Engineer: The binder covers a surface of helices, strands and loops on a SnoaL-like domain-containing protein from the PVC group.

The target is: MTAQLPSTAAAFLRTVNEHAPAGFITLFTEDAVVDDAGREIRGREAIREWAAHDIFAANVTFEVHNVSGTDGDATITTRVDGTFDRTGLPDPLIMTFRVVGERGKVSGLTCRLPG

The starting minibinder is: MSKEERRRELFLILAMQDFLYRQRMLRLDQLERILREMGGELSEEEREEIIKDYRYHYDYIEDMKEIEKEIMKELGQ

Computed backbone of the complex, before any changes:
Amino acid sequence: MTAQLPSTAAAFLRTVNEHAPAGFITLFTEDAVVDDAGREIRGREAIREWAAHDIFAANVTFEVHNVSGTDGDATITTRVDGTFDRTGLPDPLIMTFRVVGERGKVSGLTCRLPG
Amino acid sequence: MSKEERRRELFLILAMQDFLYRQRMLRLDQLERILREMGGELSEEEREEIIKDYRYHYDYIEDMKEIEKEIMKELGQ
């Protein structure tokens, strides 16, 4: 492996795959921003609500295909599975997550379909 | 970012938004059915949770409409 997986990216993956919403929200700074397909979700309270509905209620899991970037700015390419309705989605569903952070916390998370 | 790359990104966001929109509409329909069919059997707490869940998804849809409008403006439509 040419680069070590940044600890914030690793924690993001682990908390989702282990279905750990309490652990998940502790990853974020108080003023963190999630950008989900152009929708900005600002602050830890809003992010908790977003994750509860869009990650954990849908039983999302990741099968990581690639991680690139540096400490503080990593991009994860991963297969996404879950119990959400898949009508009209690509099969498999591949997404990218850009995890921006500092001092062991996530300050930004950007969710996209791969280009 | 080139103009072509930005345009491609915006179309990918629109495609993702279509999926997210569909998920919210399905959930709203489900919640409406529960309230209509089981409303008299729900505790006050259960009813409050359903209304909160409904509001979350409804607000999400409204946000997406504004984002779509902004994207279409940037694309020149």
């Amino acid at each position: 492996m040419t680069a070590q997986l940044p600890s914030t990216a690793a924690a993001f993956l682990r908390t989702v795959n282990e279905h750990a919403p309490a652990g998940f929200i502790t990853l974020f700074t108080e003023d963190a921003v999630v950008d989900d397909a152009g929708r900005e979700i600002r602050g830890r309270e809003a992010i908790r609500e977003w994750a509860a509905h869009d990650i954990f209620a849908a039983n999302v899991t990741f099968e990581v295909h690639n991680v690139s970037g540096t400490d503080g700015d990593a991009t994860i390419t991963t297969r996404v599975d879950g119990t959400f309705d898949r009508t009209g989605l690509p099969d498999p569903l591949i997404m990218t997550f850009r995890v921006v952070g500092e001092r062991g916390k996530v300050s930004g998370l950007t969710c996209r379909l791969p280009g | 970012m080139s103009k072509e790359e930005r345009r491609r990104e915006l179309f990918l966001i629109l495609a993702m938004q279509d999926f997210l929109y569909r998920q919210r509409m399905l959930r709203l329909d489900q919640l409406e059915r529960i309230l209509r069919e089981m409303g008299g059997e729900l505790s006050e707490e259960e009813r409050e949770e359903i209304i909160k869940d409904y509001r979350y998804h409804y607000d999400y849809i409204e946000d997406m409409k504004e984002i779509e409008k902004e994207i279409m403006k940037e694309l020149g439509q």

What do our comparisons rest on?

Analyst: Every structure and verdict on binding here is computed, with nothing measured. Each design is compared with the parent, the best one so far.

Engineer: In the binder's first helix, L12 rests against target G115. What does L12N do?

Analyst: It is superior by the score and becomes the parent. N12 contacts target R112 and L113 and hydrogen-bonds to the L113 backbone, while binder I13 gains G38. An amide probably suits this exposed backbone better than leucine does.

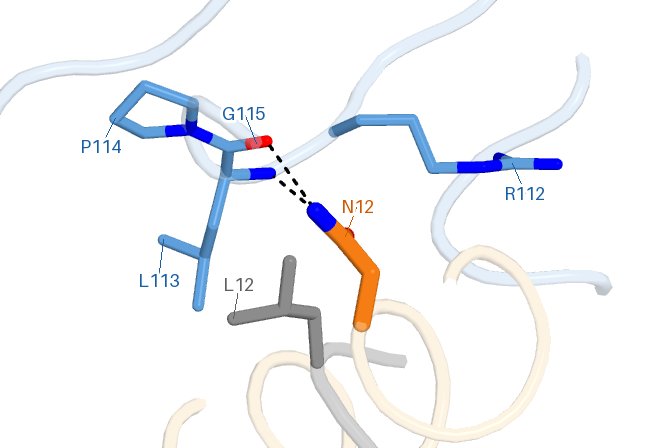
L12N near target R112, L113 and G115, with the old side chain gray, the new one orange and target residues blue. These views use one predicted model apiece and draw its polar contacts as dashes; the text counts only contacts that most of the models share.

Engineer: What about N12W/I13W? N12 makes that backbone bond, and I13 touches target A37, G38 and R112.

Analyst: The calculation strongly disfavors it and finds no reliable binding arrangement. Two tryptophans may be too bulky here, though their effects cannot be separated.

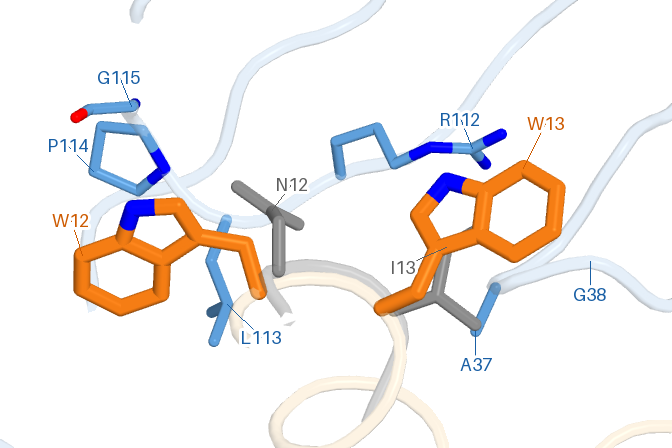
N12W/I13W laid onto the parent's pose, near target A37, G38, R112 and L113.

Engineer: In the second helix, Y56 lies against target E49, W50 and H53 and hydrogen-bonds to D54, while I67 touches R39. How does Y56L/I67D fare?

Analyst: It is far inferior by the score. L56 keeps only E49, D67 merely grazes G38 and R39, and binder N12 loses its backbone bond. Losing the ring's broad contact may contribute, but both replacements could matter.

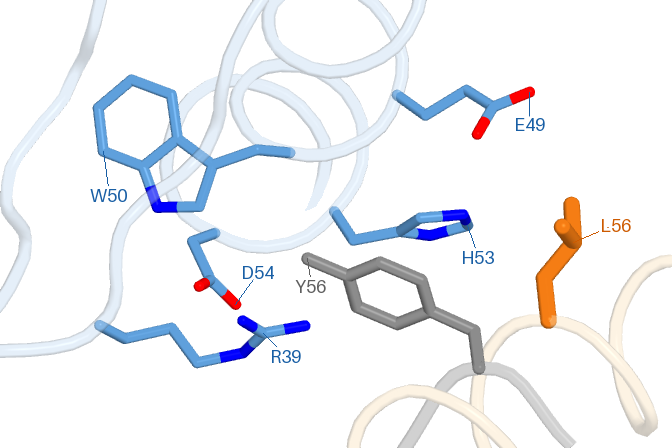
Y56L beside target E49, W50, H53 and D54.

Engineer: Back in the first helix, E9 forms a salt bridge with target R112, and A15 hardly reaches L113. And E9N/A15I?

Analyst: This pair is disfavored by the calculation. I15 settles against L113, but N9 has no lasting contact and binder M16 loses target M95. The added bulk might disturb M16, though neither replacement is isolated.

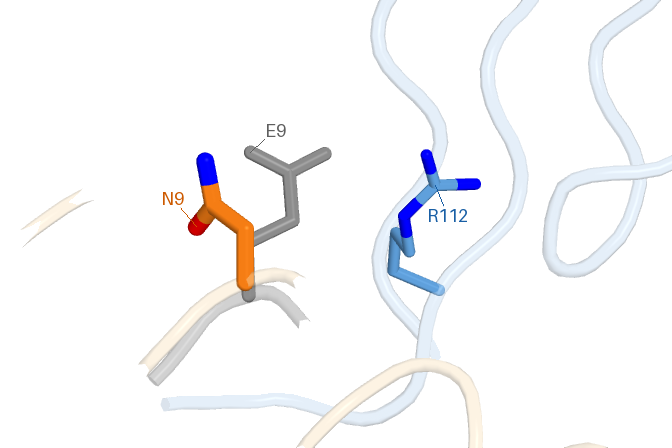
E9N near target R112.

Engineer: L20A/Y56I changes the tyrosine along with a first-helix leucine that only brushes target D36 and A37. What happens?

Analyst: By the score it is much inferior, and no dependable placement emerges. Both side chains shrink, which may remove too much support.

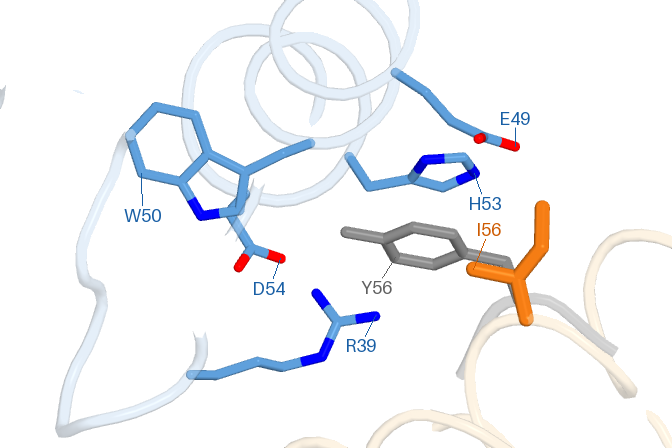
Y56I near target E49, W50, H53 and D54.

Engineer: What about I13R alone, replacing the isoleucine against target A37, G38 and R112?

Analyst: The calculation disfavors it heavily. R13 keeps A37 and G38 but loses R112, possibly because a long, positive side chain is a poor neighbor for another arginine.

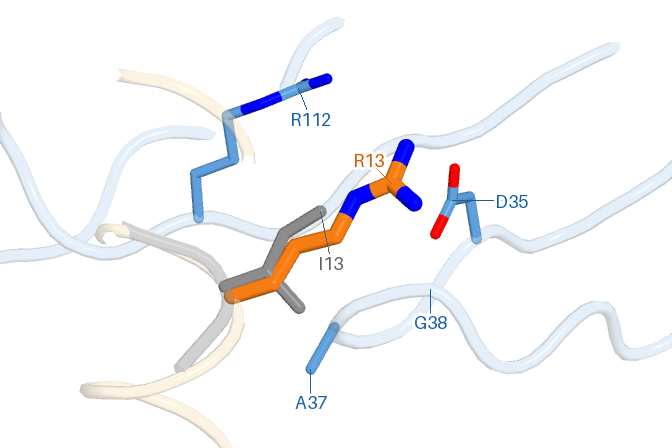
I13R beside target A37, G38 and R112.

Engineer: Q23, in the first helix, hydrogen-bonds to the backbone of target D85. Y60, in the second, bonds to D36 and leans on R39. Where does Q23E/Y60F land?

Analyst: About level by the score, so the parent stays. E23 touches F84, and F60 keeps R39. Both hydrogen bonds disappear, suggesting that neither is essential.

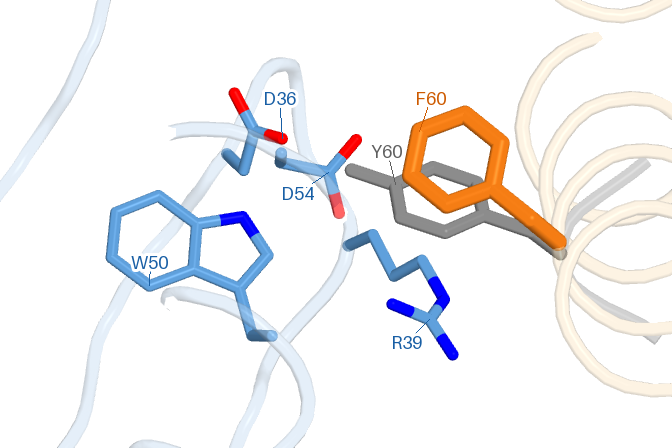
Y60F near target D36 and R39.

Engineer: And Y56R by itself, at the position spanning target E49, W50, H53 and D54?

Analyst: That design is inferior by the score. R56 touches and hydrogen-bonds to H53 alone, and binder D63 stops resting against R39. Despite the nearby acids, a positive charge seems a poor substitute for the ring.

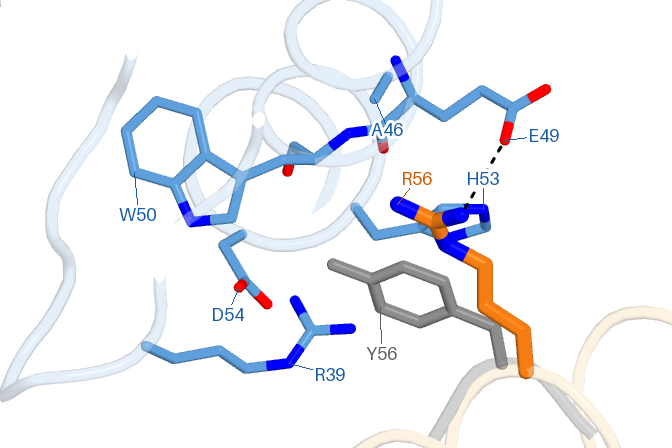
Y56R beside target E49, W50, H53 and D54.

Engineer: M16, in the first helix, reaches target A37, M95, C111, R112 and L113. What if it changes together with that tyrosine, in M16V/Y56Q?

Analyst: The design is strongly disfavored by the calculation, which cannot place it reliably. Valine may be too short for that patch, but the tyrosine's loss clouds the cause.

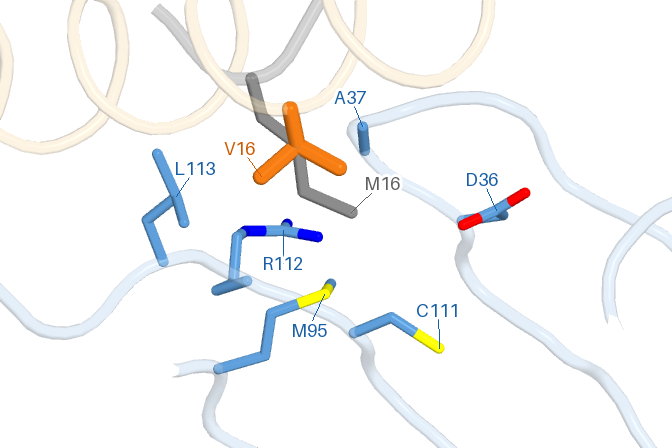
M16V near target A37, M95, C111, R112 and L113.

Engineer: I13D puts an acid where isoleucine meets target A37, G38 and R112. How does it compare?

Analyst: It comes out far inferior by the score. D13 forms a salt bridge with R112, yet binder N12 loses its backbone bond and M16 loses C111 and R112. With either charge faring badly, this spot appears to prefer a compact nonpolar group.

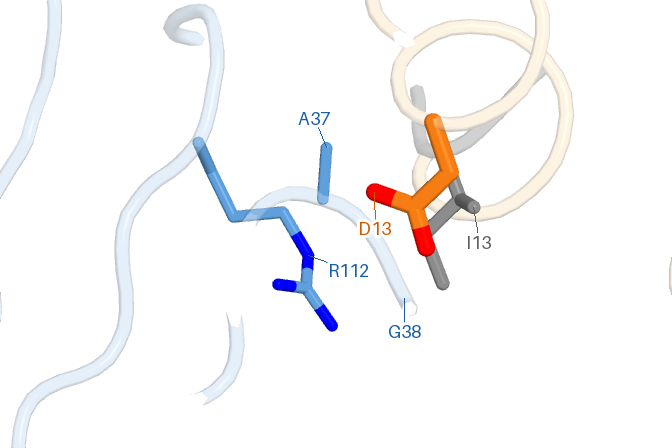
I13D beside target A37, G38 and R112.

Engineer: Along the first helix, F19 touches target L89 and Q23 bonds to the D85 backbone. What comes of F19I/Q23M?

Analyst: The calculation favors it, making it the new parent. I19 nestles against target P90, L93 and L113, M23 covers F84 and L89, and binder R22 gains L89. Together they likely fit this hydrophobic loop surface more fully.

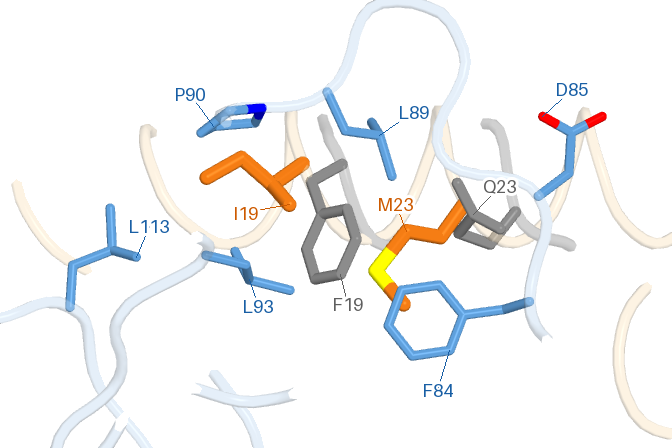
F19I/Q23M among target F84, L89, P90, L93 and L113.

Engineer: R24, in the first helix, forms salt bridges with target D36 and D54. H57, in the second, touches H53. What about R24G/H57G?

Analyst: It is inferior by the score, by a wide margin. Neither glycine holds a contact, the binder shifts, and its D53 lets go of target H53. Lost contacts and glycine's tendency to loosen helices could both contribute.

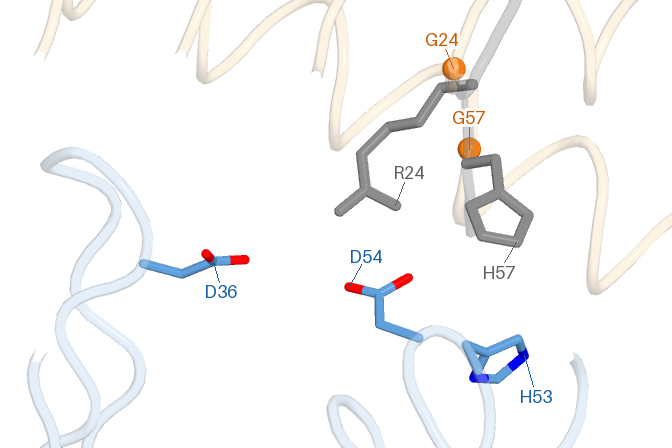
R24G/H57G near target D36, H53 and D54.

Engineer: How about Y56V alone, replacing the ring over target E49, W50 and H53 and its bond to D54?

Analyst: It is disfavored by the calculation. V56 reaches only H53. Like the other replacements here, it apparently cannot match tyrosine's breadth of contact.

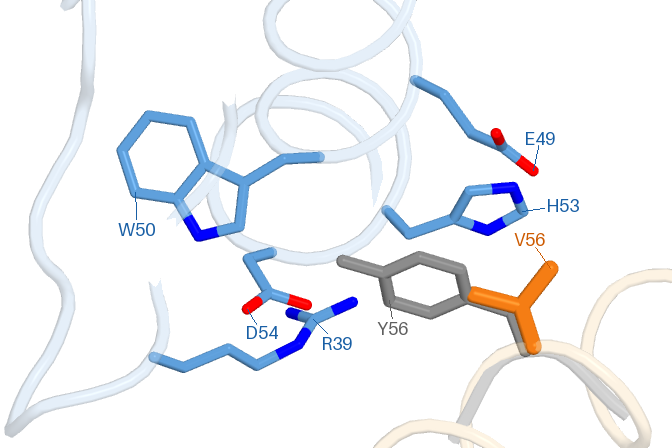
Y56V near target E49, W50, H53 and D54.

Engineer: E9 pairs with target R112, and R22, also in the first helix, lies against L89. What does E9K/R22H give?

Analyst: The score is essentially unchanged, and the parent stays. K9 makes no steady contact and binder N12 loses R112, while H22 keeps L89 and bonds to the T87 backbone. Either the salt bridge matters little or the new bond compensates.

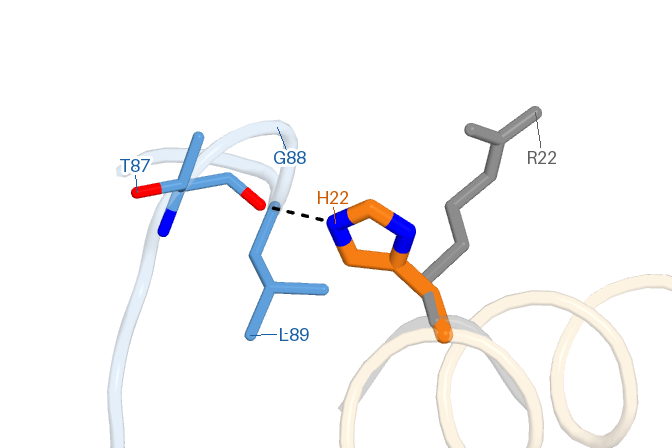
R22H beside target T87 and L89.

Engineer: And M16Y, on the patch of target A37, M95, C111, R112 and L113?

Analyst: The calculation finds it roughly equal, so methionine stays. Y16 keeps that patch and adds a hydrogen bond to D36, while binder D53 loses its bond to H53. There seems to be room for a ring, without net gain.

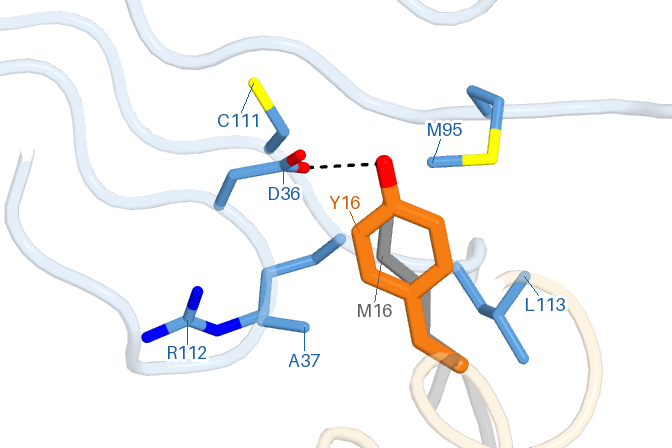
M16Y among target D36, A37, M95, C111, R112 and L113.

Engineer: E9W/L26H changes the partner of target R112 and a first-helix leucine touching D85 and T87. How does it do?

Analyst: By the score, it is inferior. W9 lies against R112 without a salt bridge, and H26 keeps both neighbors while bonding to the T87 backbone. These contacts do not clearly explain the drop.

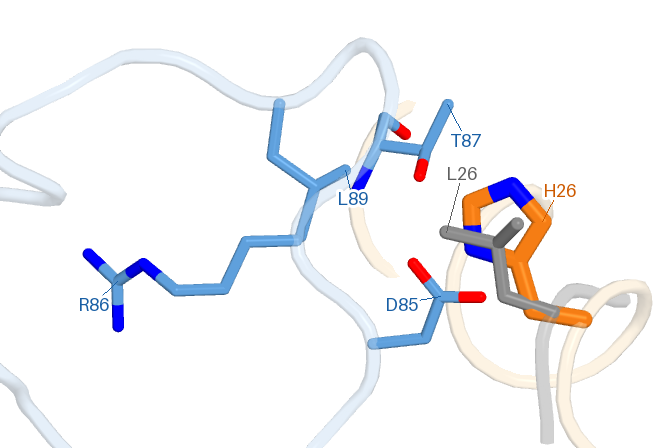
L26H beside target D85 and T87.

Engineer: L26K/Y60R replaces that same leucine and the tyrosine that bonds to target D36 and touches R39. What is the result?

Analyst: It is favored by the calculation and becomes the parent. K26 rests against D85 and bonds to the T87 backbone, and binder Y56 gains a hydrogen bond to R39. However, R60 sits against the like-charged R39, and binder D63 loses its salt bridge there. Added positive charge may suit the target's nearby acids, but neither replacement earns separate credit.

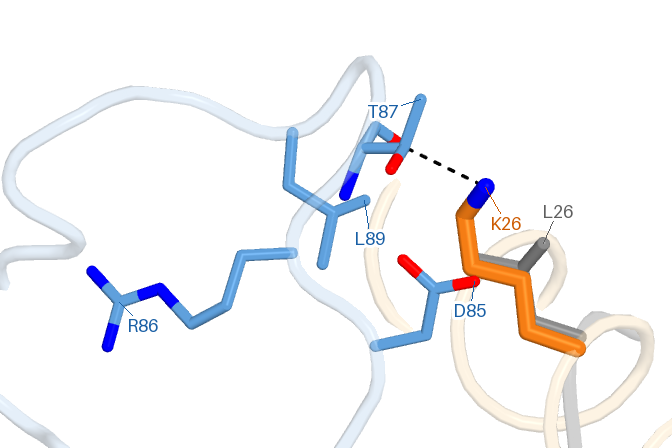
L26K beside target D85 and T87.

Engineer: Which design is best overall?

Analyst: That last one, carrying L12N/F19I/Q23M/L26K/Y60R. It is far superior to the start by the score, and its interface is predicted with confidence.

Its sequence is: MSKEERRRELFNILAMQDILYRMRMKRLDQLERILREMGGELSEEEREEIIKDYRYHYDRIEDMKEIEKEIMKELGQ

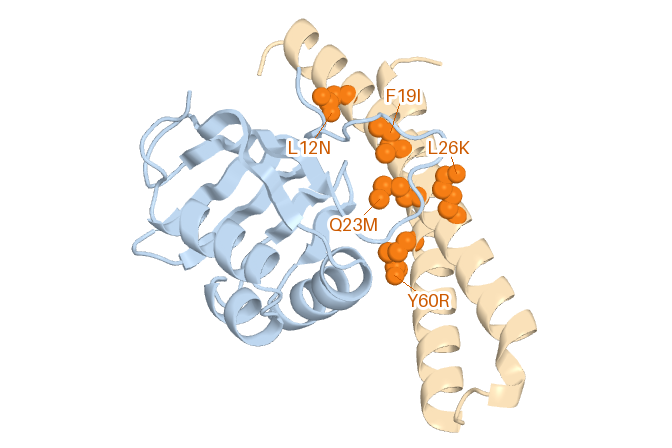
The final complex, with the target pale blue, the binder pale orange and side chains that differ from the start as orange spheres.

Engineer: So what does this target want from a binder?

Analyst: On the binder's first helix, the predictions favor a small amide at 12 for the target's L113 backbone, isoleucine at 13 over A37 and G38, and methionine or tyrosine at 16 reaching M95 and C111. They favor aliphatic groups at 19 and 23, as a pair, for the hydrophobic surface from F84 to L93. On the second helix, they favor tyrosine at 56, spanning target E49, W50, H53 and D54. Lysine at 26 and arginine at 60 are supported only together.

They argue against charge at 13, tryptophans at both 12 and 13, giving up the ring at 56, and glycines at both 24 and 57, which remove R24's salt bridge to target D54. An extra hydrogen bond or salt bridge does not ensure better predicted binding, especially when neighboring contacts are lost.